# Fitting a minibinder to the helical face of a pentapeptide repeat protein

A surface rich in methionine and phenylalanine poses a problem of shape. Burying these oily side chains is favorable, but they offer little hydrogen bonding to hold a partner in register, and flexible methionines can settle in many ways around rigid aromatic rings. Our target, a pentapeptide repeat-containing protein, presents such a surface on its helices, interspersed with a few polar residues.

Target sequence: MNKNISNMYRNTTVDLDGQYFEKCIFQNCTIRFSGNDLFSLVGCKFESCKWSLDGPAANTIQFLRLMYKDMGDFGKQMVEATFENIKK

Starting minibinder, 92 residues long: GKVLRIEVEARARGGRLNPELNVFLNGRLIIHMALDLKVKPLSKEEIYEKALQLALFFAKFRRSLDPSLGDVAELKVRKGEDSAIVTAILRS

Modelled complex:
């Protein structure tokens, strides 16, 4: 895992997969996660950033989105149960 | 060619429904999802309908990611008293 300590990122896209960020500051960045590898964010600050998913991570969100929209109450219930587990 | 096998088992007991999805690609398990839902009492037909709905939904979703997969080629249903198992097979 690549380590990035006390860095500043401005006006750029930062890929999280396989990265370790500690005490980094991100300003006006797109923070991107693909779900191909883990990452760590420890003591980081984010200002005016956007979060973006692609690859397997985006596919997972699309799966949940379509389930919510296209499977009536059953789909909504399954998505809500998934998020209830996240809240625990 | 690819063989995608989608298995959904839904079990109902004591105000709960437990849908479980297992998906195999060429015999290898690639996806597992199991949920625990609060539900009103469900008839045998309703349990089957939910299991079928989930299996067909996943088939459609998987085809949207991999257009080489054909439509559902085989569909097998087994209904129990408080459960249903639906198996769908897609091939490229």
């Amino acid at each position: 895992m690549n380590k990035n300590i006390s860095n500043m990122y401005r006006n750029t896209t930062v890929d999280l997969d396989g990265q370790y960020f500690e005490k980094c500051i991100f300003q006006n960045c797109t923070i991107r996660f693909s779900g191909n590898d883990l990452f760590s964010l420890v003591g980081c600050k984010f200002e005016s950033c956007k979060w973006s998913l692609d690859g397997p991570a985006a596919n997972t969100i699309q799966f949940l989105r379509l389930m919510y929209k296209d499977m009536g109450d059953f789909g909504k219930q399954m998505v809500e149960a998934t998020f209830e587990n996240i809240k625990k | 060619g690819k063989v995608l096998r989608i298995e959904v088992e839904a079990r109902a007991r004591g105000g709960r429904l437990n849908p479980e999805l297992n998906v195999f690609l060429n015999g290898r398990l690639i996806i597992h999802m199991a949920l625990d839902l609060k539900v009103k009492p469900l008839s045998k037909e309703e349990i089957y309908e939910k299991a079928l709905q989930l299996a067909l939904f996943f088939a459609k979703f998987r085809r949207s990611l991999d257009p080489s997969l054909g439509d559902v080629a085989e569909l097998k249903v087994r209904k129990g008293e408080d459960s249903a198992i639906v198996t769908a097979i897609l091939r490229s």

The binder's first helix lies against target Asn59, Gln62, Phe63, Leu66, Met67, Met71, Phe74 and Met78. Its second and third strands also meet the target, at Phe63, Phe74, Gln77 and Met78.

Every structure and binding effect described here is a computed prediction, not a measurement. Each round makes one change to the baseline, meaning the best design so far, and compares the result with it.

## Round 1: Leu54→Pro

With Leu54→Pro in its first helix, the design is predicted to bind far worse. The leucine rests against target Met71 and Met78, whereas the proline variant cannot be placed reliably on the target. Proline lacks both leucine's reach and the backbone NH that a helix uses for hydrogen bonding, so packing and helix geometry may both suffer. Leu54 stays.

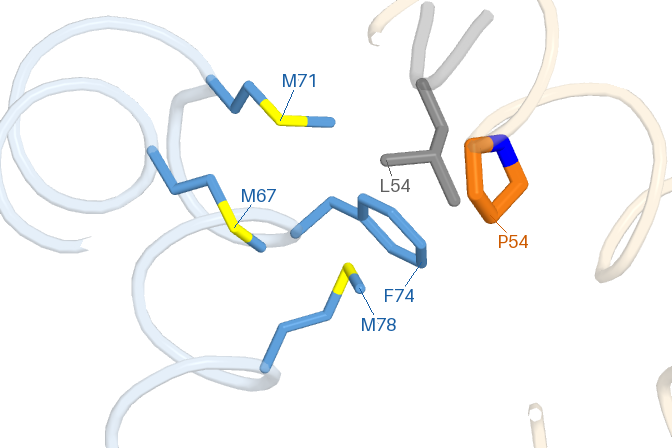
Leu54→Pro, with the old side chain in gray, the new one in orange, and target Met67, Met71, Phe74 and Met78 in blue. The close-ups each come from a single predicted structure, whose polar contacts are dashed; the text follows the consensus of the predictions, so the two can differ.

## Round 2: Leu54→Trp

Leu54→Trp, at the same helical position, is predicted to destabilize the complex. No dependable binding arrangement emerges, so there are no new contacts to inspect. Tryptophan is hydrophobic and tolerated in helices, but its double ring may be too large for the space beside target Met71 and Met78. The baseline is unchanged.

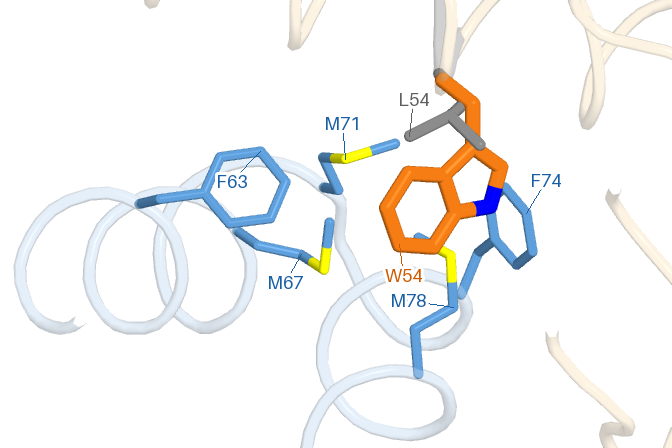
Leu54→Trp, laid onto the earlier design's pose, with target Phe63, Met67, Met71, Phe74 and Met78.

## Round 3: Leu54→Phe

After Leu54→Phe, the modelled interface deteriorates sharply. The variant's position on the target is again uncertain. Phenylalanine is smaller than tryptophan yet fares worse, so volume alone cannot explain the series. The likelier reading is that the neighboring target methionines suit leucine's branched aliphatic shape, which none of the replacements reproduces. Leucine is retained.

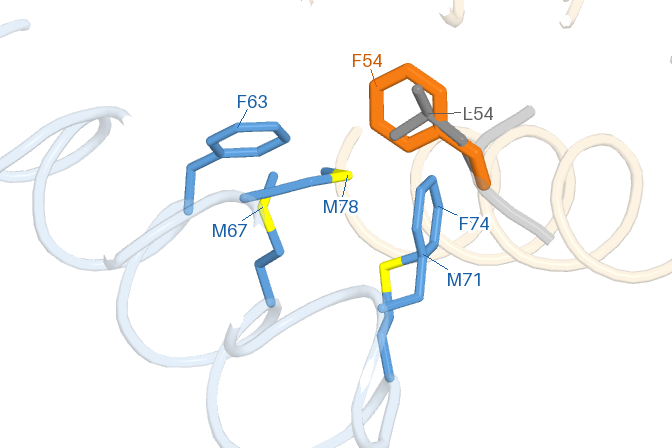
Leu54→Phe among target Phe63, Met67, Met71, Phe74 and Met78.

## Round 4: Ile31→Phe

With Ile31→Phe on its third strand, the design is predicted to bind better. Isoleucine makes no consistent contact with the target, while the longer phenylalanine reaches target Phe63. Nearby, binder Met33 gains a contact with target Met67. Bringing the rings together plausibly buries more nonpolar surface. This variant becomes the baseline.

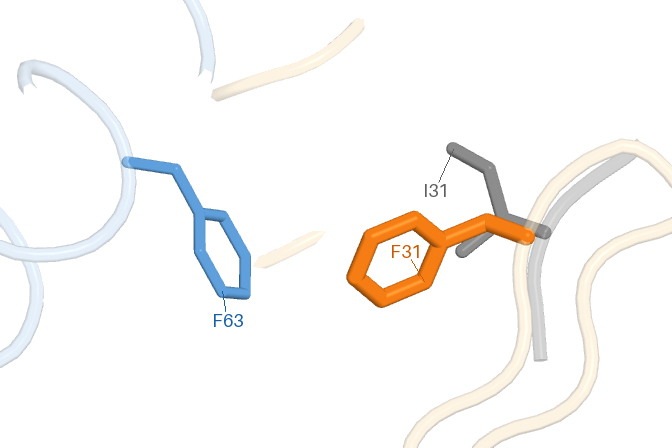
Ile31→Phe beside target Phe63.

## Round 5: Leu35→Trp

Leu35→Trp, farther along the third strand, leaves predicted binding about the same. In the baseline, leucine touches target Met78 and Ala81. Tryptophan lies against target Met67 and Met78, and hydrogen-bonds to the Met78 backbone and to Thr82. Meanwhile, binder Met33 trades target Met67 for Thr82. That rearrangement may offset the gains, which is why a changed residue's neighbors deserve attention. The baseline keeps leucine.

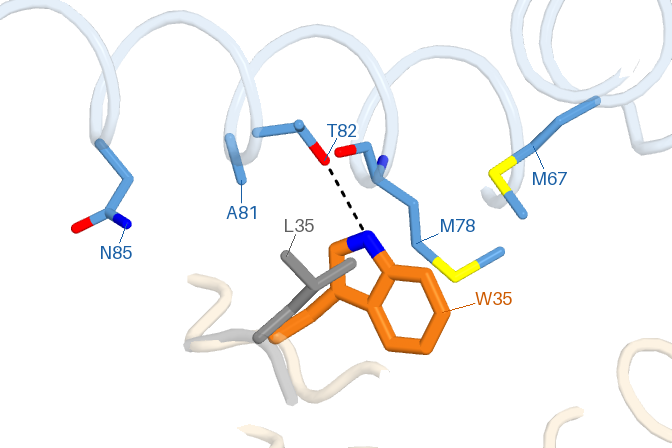
Leu35→Trp with target Met67, Met78, Ala81, Thr82 and Asn85.

## Round 6: Leu65→Phe

Changing the first helix by Leu65→Phe is predicted to destabilize the complex. Leucine leans on target Asn59, but phenylalanine finds no lasting partner on the target. The rigid ring may be unable to lie where leucine does, so a larger side chain ends up covering less of the site. The change is dropped.

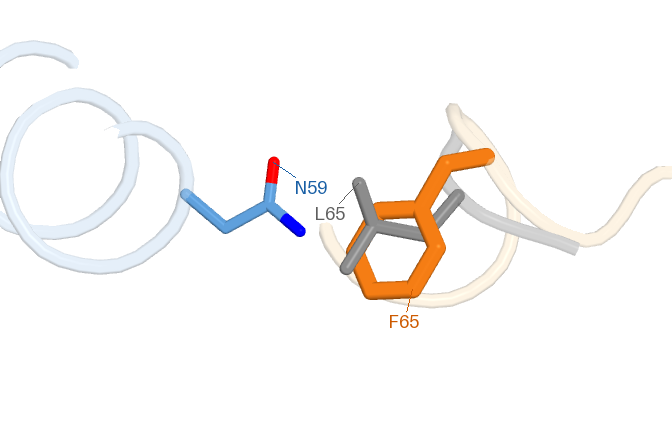
Leu65→Phe near target Asn59.

## Round 7: Lys50→Val

The variant carrying Lys50→Val, also in the first helix, is predicted to bind much worse. Lysine lies against target Phe74, and with valine no trustworthy model of the complex is obtained. Behind its charged tip, lysine has a long hydrocarbon stem that can cover an aromatic ring. Valine probably falls short, and its β-branching is less favorable in a helix. Lys50 remains.

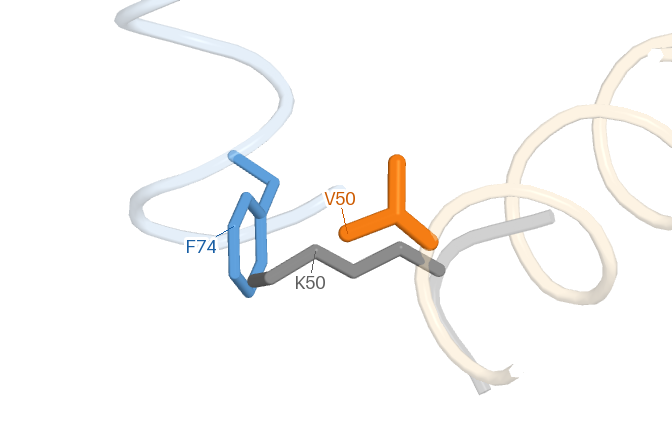
Lys50→Val alongside target Phe74.

## Round 8: Asp36→Leu

Asp36→Leu, on the third strand, leaves the modelled interface about as good as before. Either residue only grazes target Ala81. Side chains alternate sides along a strand, so with binder positions 35 and 37 facing the target, this one probably points away, where a hydrophobic group has little to bury. Aspartate is kept.

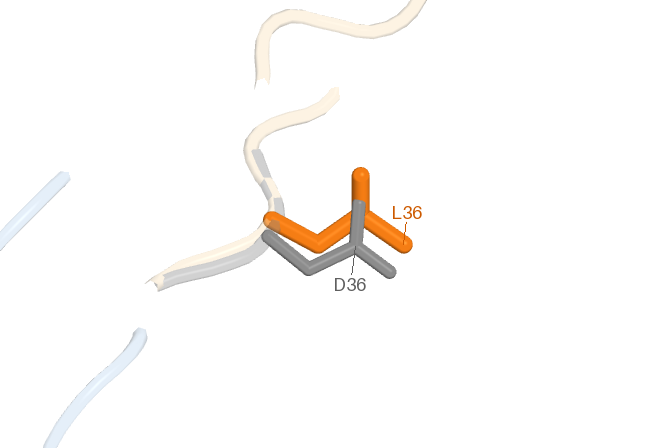
Asp36→Leu, with no target residue close enough to be drawn.

## Round 9: Phe58→Thr

Phe58→Thr in the first helix is predicted to stabilize the complex. Phenylalanine presses against target Phe63, which threonine only brushes. Elsewhere, binder Leu35 gains target Thr82 and binder Phe61 gains target Asn59, while binder Met33 loses target Phe63.

The local contacts alone do not explain the result. One possibility is that removing a ring from a crowded aromatic cluster lets the rest of the binder settle more comfortably. Thr58 joins Phe31 in the baseline.

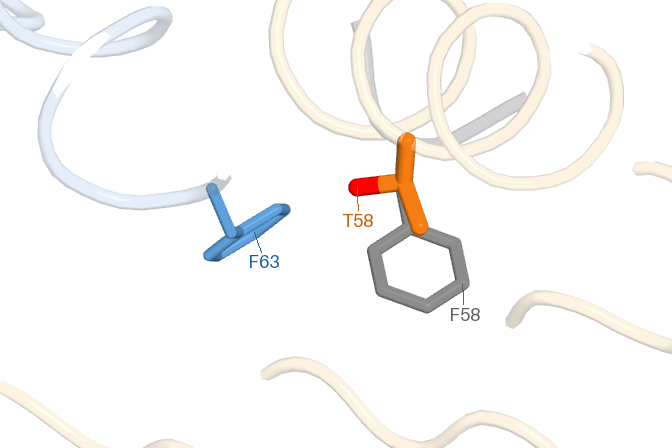
Phe58→Thr next to target Phe63.

## Round 10: Leu21→Phe

With Leu21→Phe on the second strand, the modelled interface deteriorates. Leucine makes only glancing contact with target Phe63, and phenylalanine engages it more fully, so lost contact is not the evident cause. Another ring here may crowd its neighbors or disturb the binder's own core. Leu21 is retained.

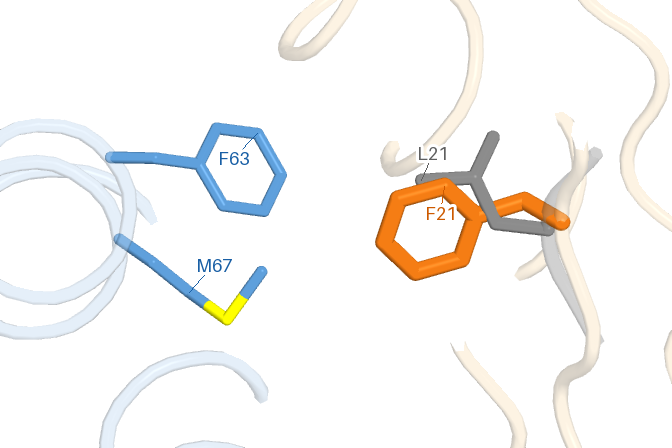
Leu21→Phe with target Phe63 and Met67.

## Round 11: Leu35→Trp

Made on the baseline that now carries Thr58, the Leu35→Trp variant is predicted to bind better. Leucine contacts target Met78, Ala81 and Thr82. Tryptophan again sits against Met67 and Met78, with hydrogen bonding to the Met78 backbone and Thr82. Its indole suits this mixed patch, combining a broad nonpolar face with an NH donor.

These tryptophan contacts match those of round 5, but binder Met33 now regains target Phe63 and adds Leu64. The two backgrounds differ only at position 58, suggesting that the smaller threonine leaves room for a more useful rearrangement. Trp35 is carried forward.

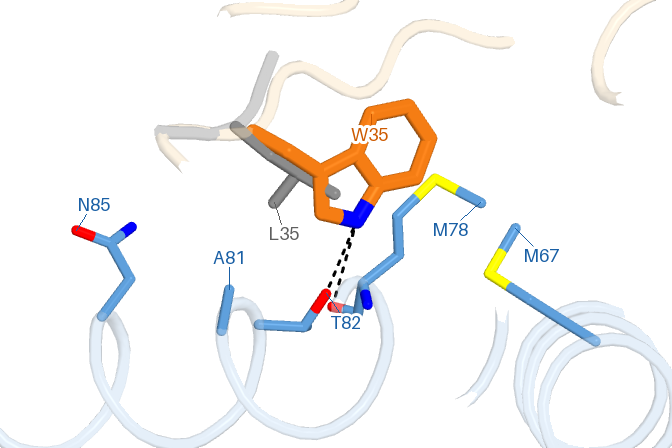
Leu35→Trp shown with target Met67, Met78, Ala81, Thr82 and Asn85.

## Round 12: Gln53→Leu

Gln53→Leu, in the first helix, has little effect on predicted binding. Glutamine both touches target Met71 and hydrogen-bonds to its backbone, while leucine keeps only the packing. The bond may be worth little because water can replace it, or leucine's nonpolar surface may compensate. Gln53 stays.

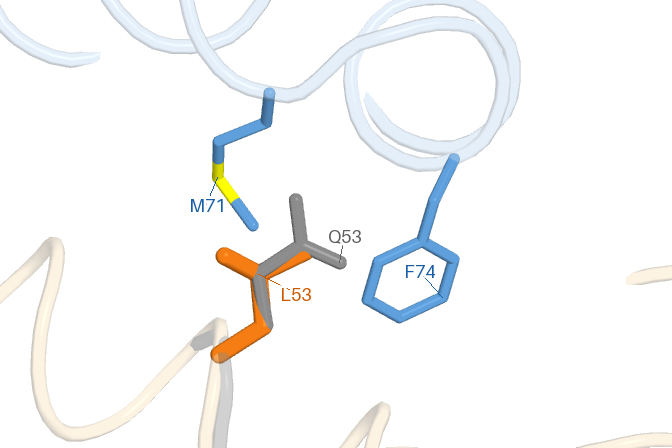
Gln53→Leu near target Met71 and Phe74.

## Round 13: Gln53→Arg

Gln53→Arg is predicted neither to stabilize nor to destabilize the complex appreciably. Arginine preserves the packing and backbone hydrogen bond at target Met71 and extends to Phe74. The cost of ordering a long, flexible side chain could cancel that extra contact. The baseline stands.

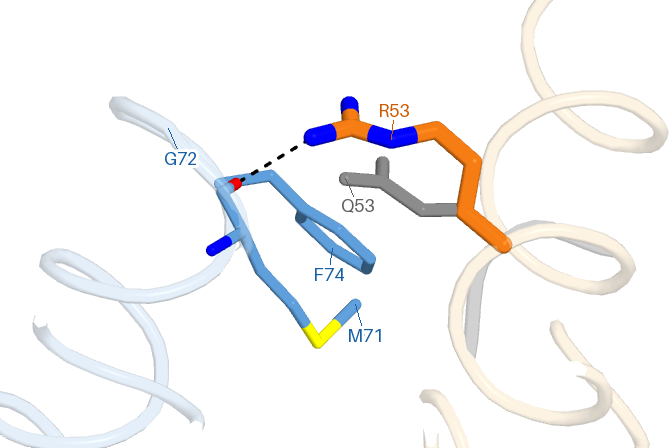
Gln53→Arg with target Met71, Gly72 and Phe74.

## Round 14: Lys38→Glu

Reversing a charge on the third strand with Lys38→Glu leaves predicted binding essentially level. Both residues hydrogen-bond to target Gln77 through the binder's backbone, which probably explains why the side chain's charge matters so little. Lysine is kept.

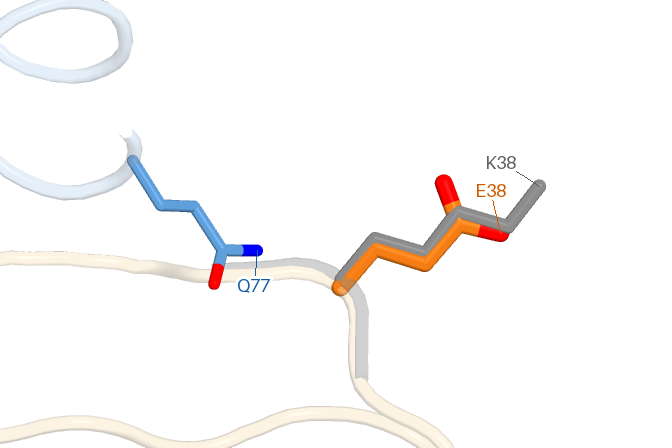
Lys38→Glu beside target Gln77.

## Round 15: Asp36→Asn

After Asp36→Asn, the modelled interface holds steady. Asparagine removes the charge while preserving the approximate shape, and it skims target Ala81 just as aspartate does. Together with the leucine variant, this suggests that the position contributes little to the interface. Asp36 remains.

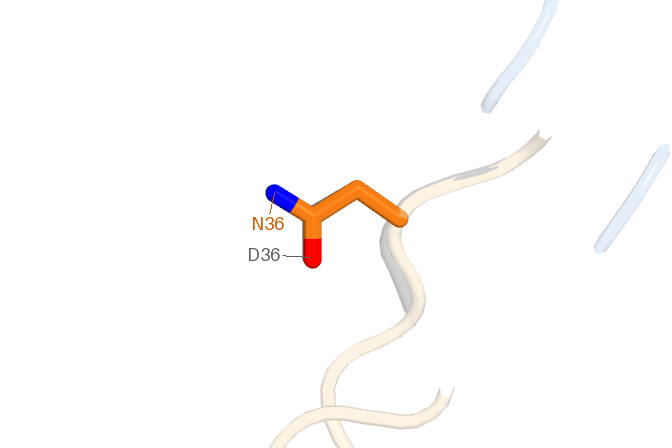
Asp36→Asn, with no target residue near enough to appear.

## Round 16: Asn22→Ser

With Asn22→Ser on its second strand, the design is predicted to bind about as well as the baseline. Neither polar side chain maintains contact with the target, so there is probably little to gain or lose. The change is not adopted.

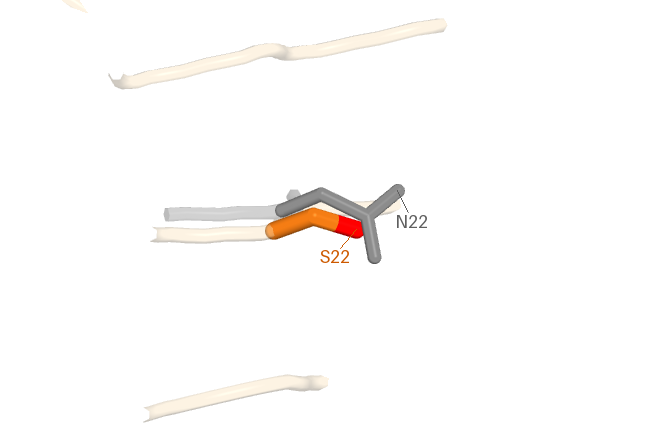
Asn22→Ser, with no target residue within drawing distance.

## Round 17: Gln53→Ser

Gln53→Ser makes no clear difference to the predicted stability of the complex. The short serine gives up the hydrogen bond to the backbone of target Met71 and only lightly touches Met71 and Phe74. Since leucine, arginine and serine are all tolerated, the simplest inference is that this helical position bears little load. Glutamine stays.

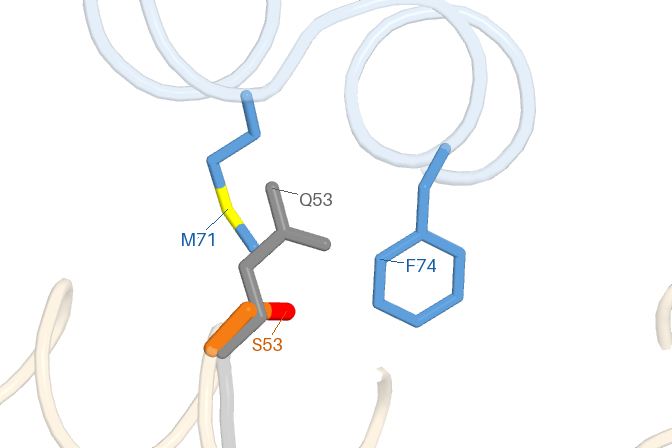
Gln53→Ser with target Met71 and Phe74.

## Round 18: Met33→Leu

Met33→Leu on the third strand yields a modelled interface of similar quality. Methionine reaches target Phe63 and Leu64, whereas the shorter leucine holds only Phe63. Hydrophobic cover for that ring may be sufficient here. The baseline keeps methionine.

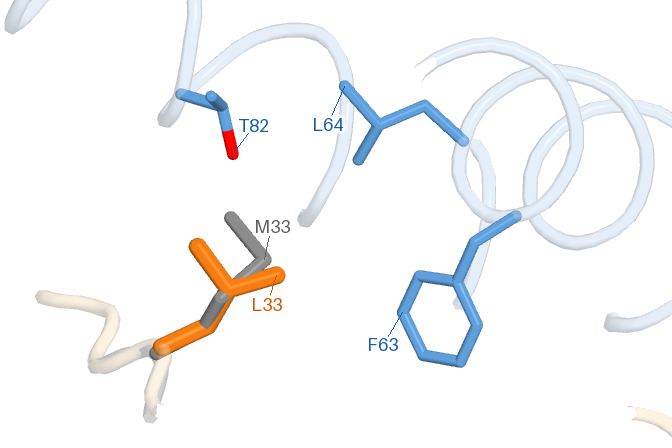
Met33→Leu with target Phe63, Leu64 and Thr82.

## Round 19: Leu37→Ile

With Leu37→Ile on the same strand, predicted binding is roughly unchanged. Leucine spans target Phe74, Gln77 and Met78. Isoleucine, which branches closer to the backbone, loses Met78, while binder Leu17 picks up target Phe74. The loss and gain may balance. Leu37 is retained.

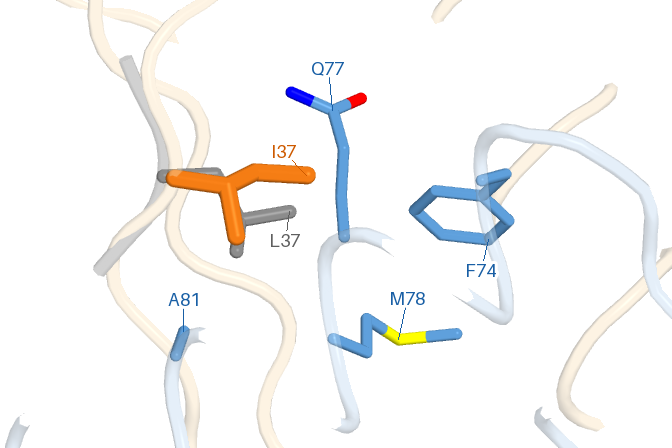
Leu37→Ile among target Phe74, Gln77, Met78 and Ala81.

## The design with Ile31→Phe, Leu35→Trp and Phe58→Thr

The best design of the series is the baseline from round 11. It is predicted to bind far better than the starting design, and its interface is modelled with confidence.

Final sequence: GKVLRIEVEARARGGRLNPELNVFLNGRLIFHMAWDLKVKPLSKEEIYEKALQLALFTAKFRRSLDPSLGDVAELKVRKGEDSAIVTAILRS

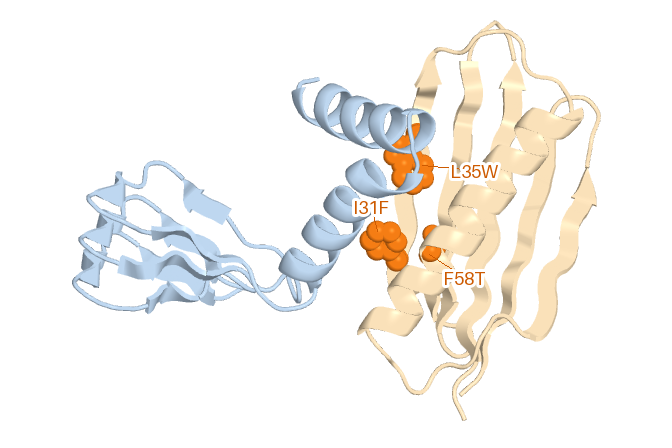
The whole final complex, with the target in pale blue, the binder in pale orange, and the side chains from Ile31→Phe, Leu35→Trp and Phe58→Thr as orange spheres.

## What this target wants from a binder

The predictions favor close-fitting hydrophobic cover around target Phe63, supplied by binder Leu21, Phe31, Phe57 and Phe61, with methionine or leucine at 33. With Phe31 present, they prefer a small threonine to phenylalanine at 58. In that setting they also favor tryptophan at 35, which lies against target Met67 and Met78 while hydrogen-bonding to the Met78 backbone and Thr82.

Around target Met71, Phe74 and Met78, the favored binder has leucine at 54, a long side chain such as lysine at 50, and leucine or isoleucine at 37. Leucine is also preferred at 65, beside target Asn59. Binder Pro19, Phe57 and Phe61 make contacts but are never varied, so their requirements are untested. Positions 22, 36, 38 and 53 tolerate the substitutions tried.

The predictions argue against proline, phenylalanine or tryptophan at 54, valine at 50, and phenylalanine at 21 or 65. On this oily surface, they favor added bulk only where it appears both to reach the target and to leave its neighbors room to pack.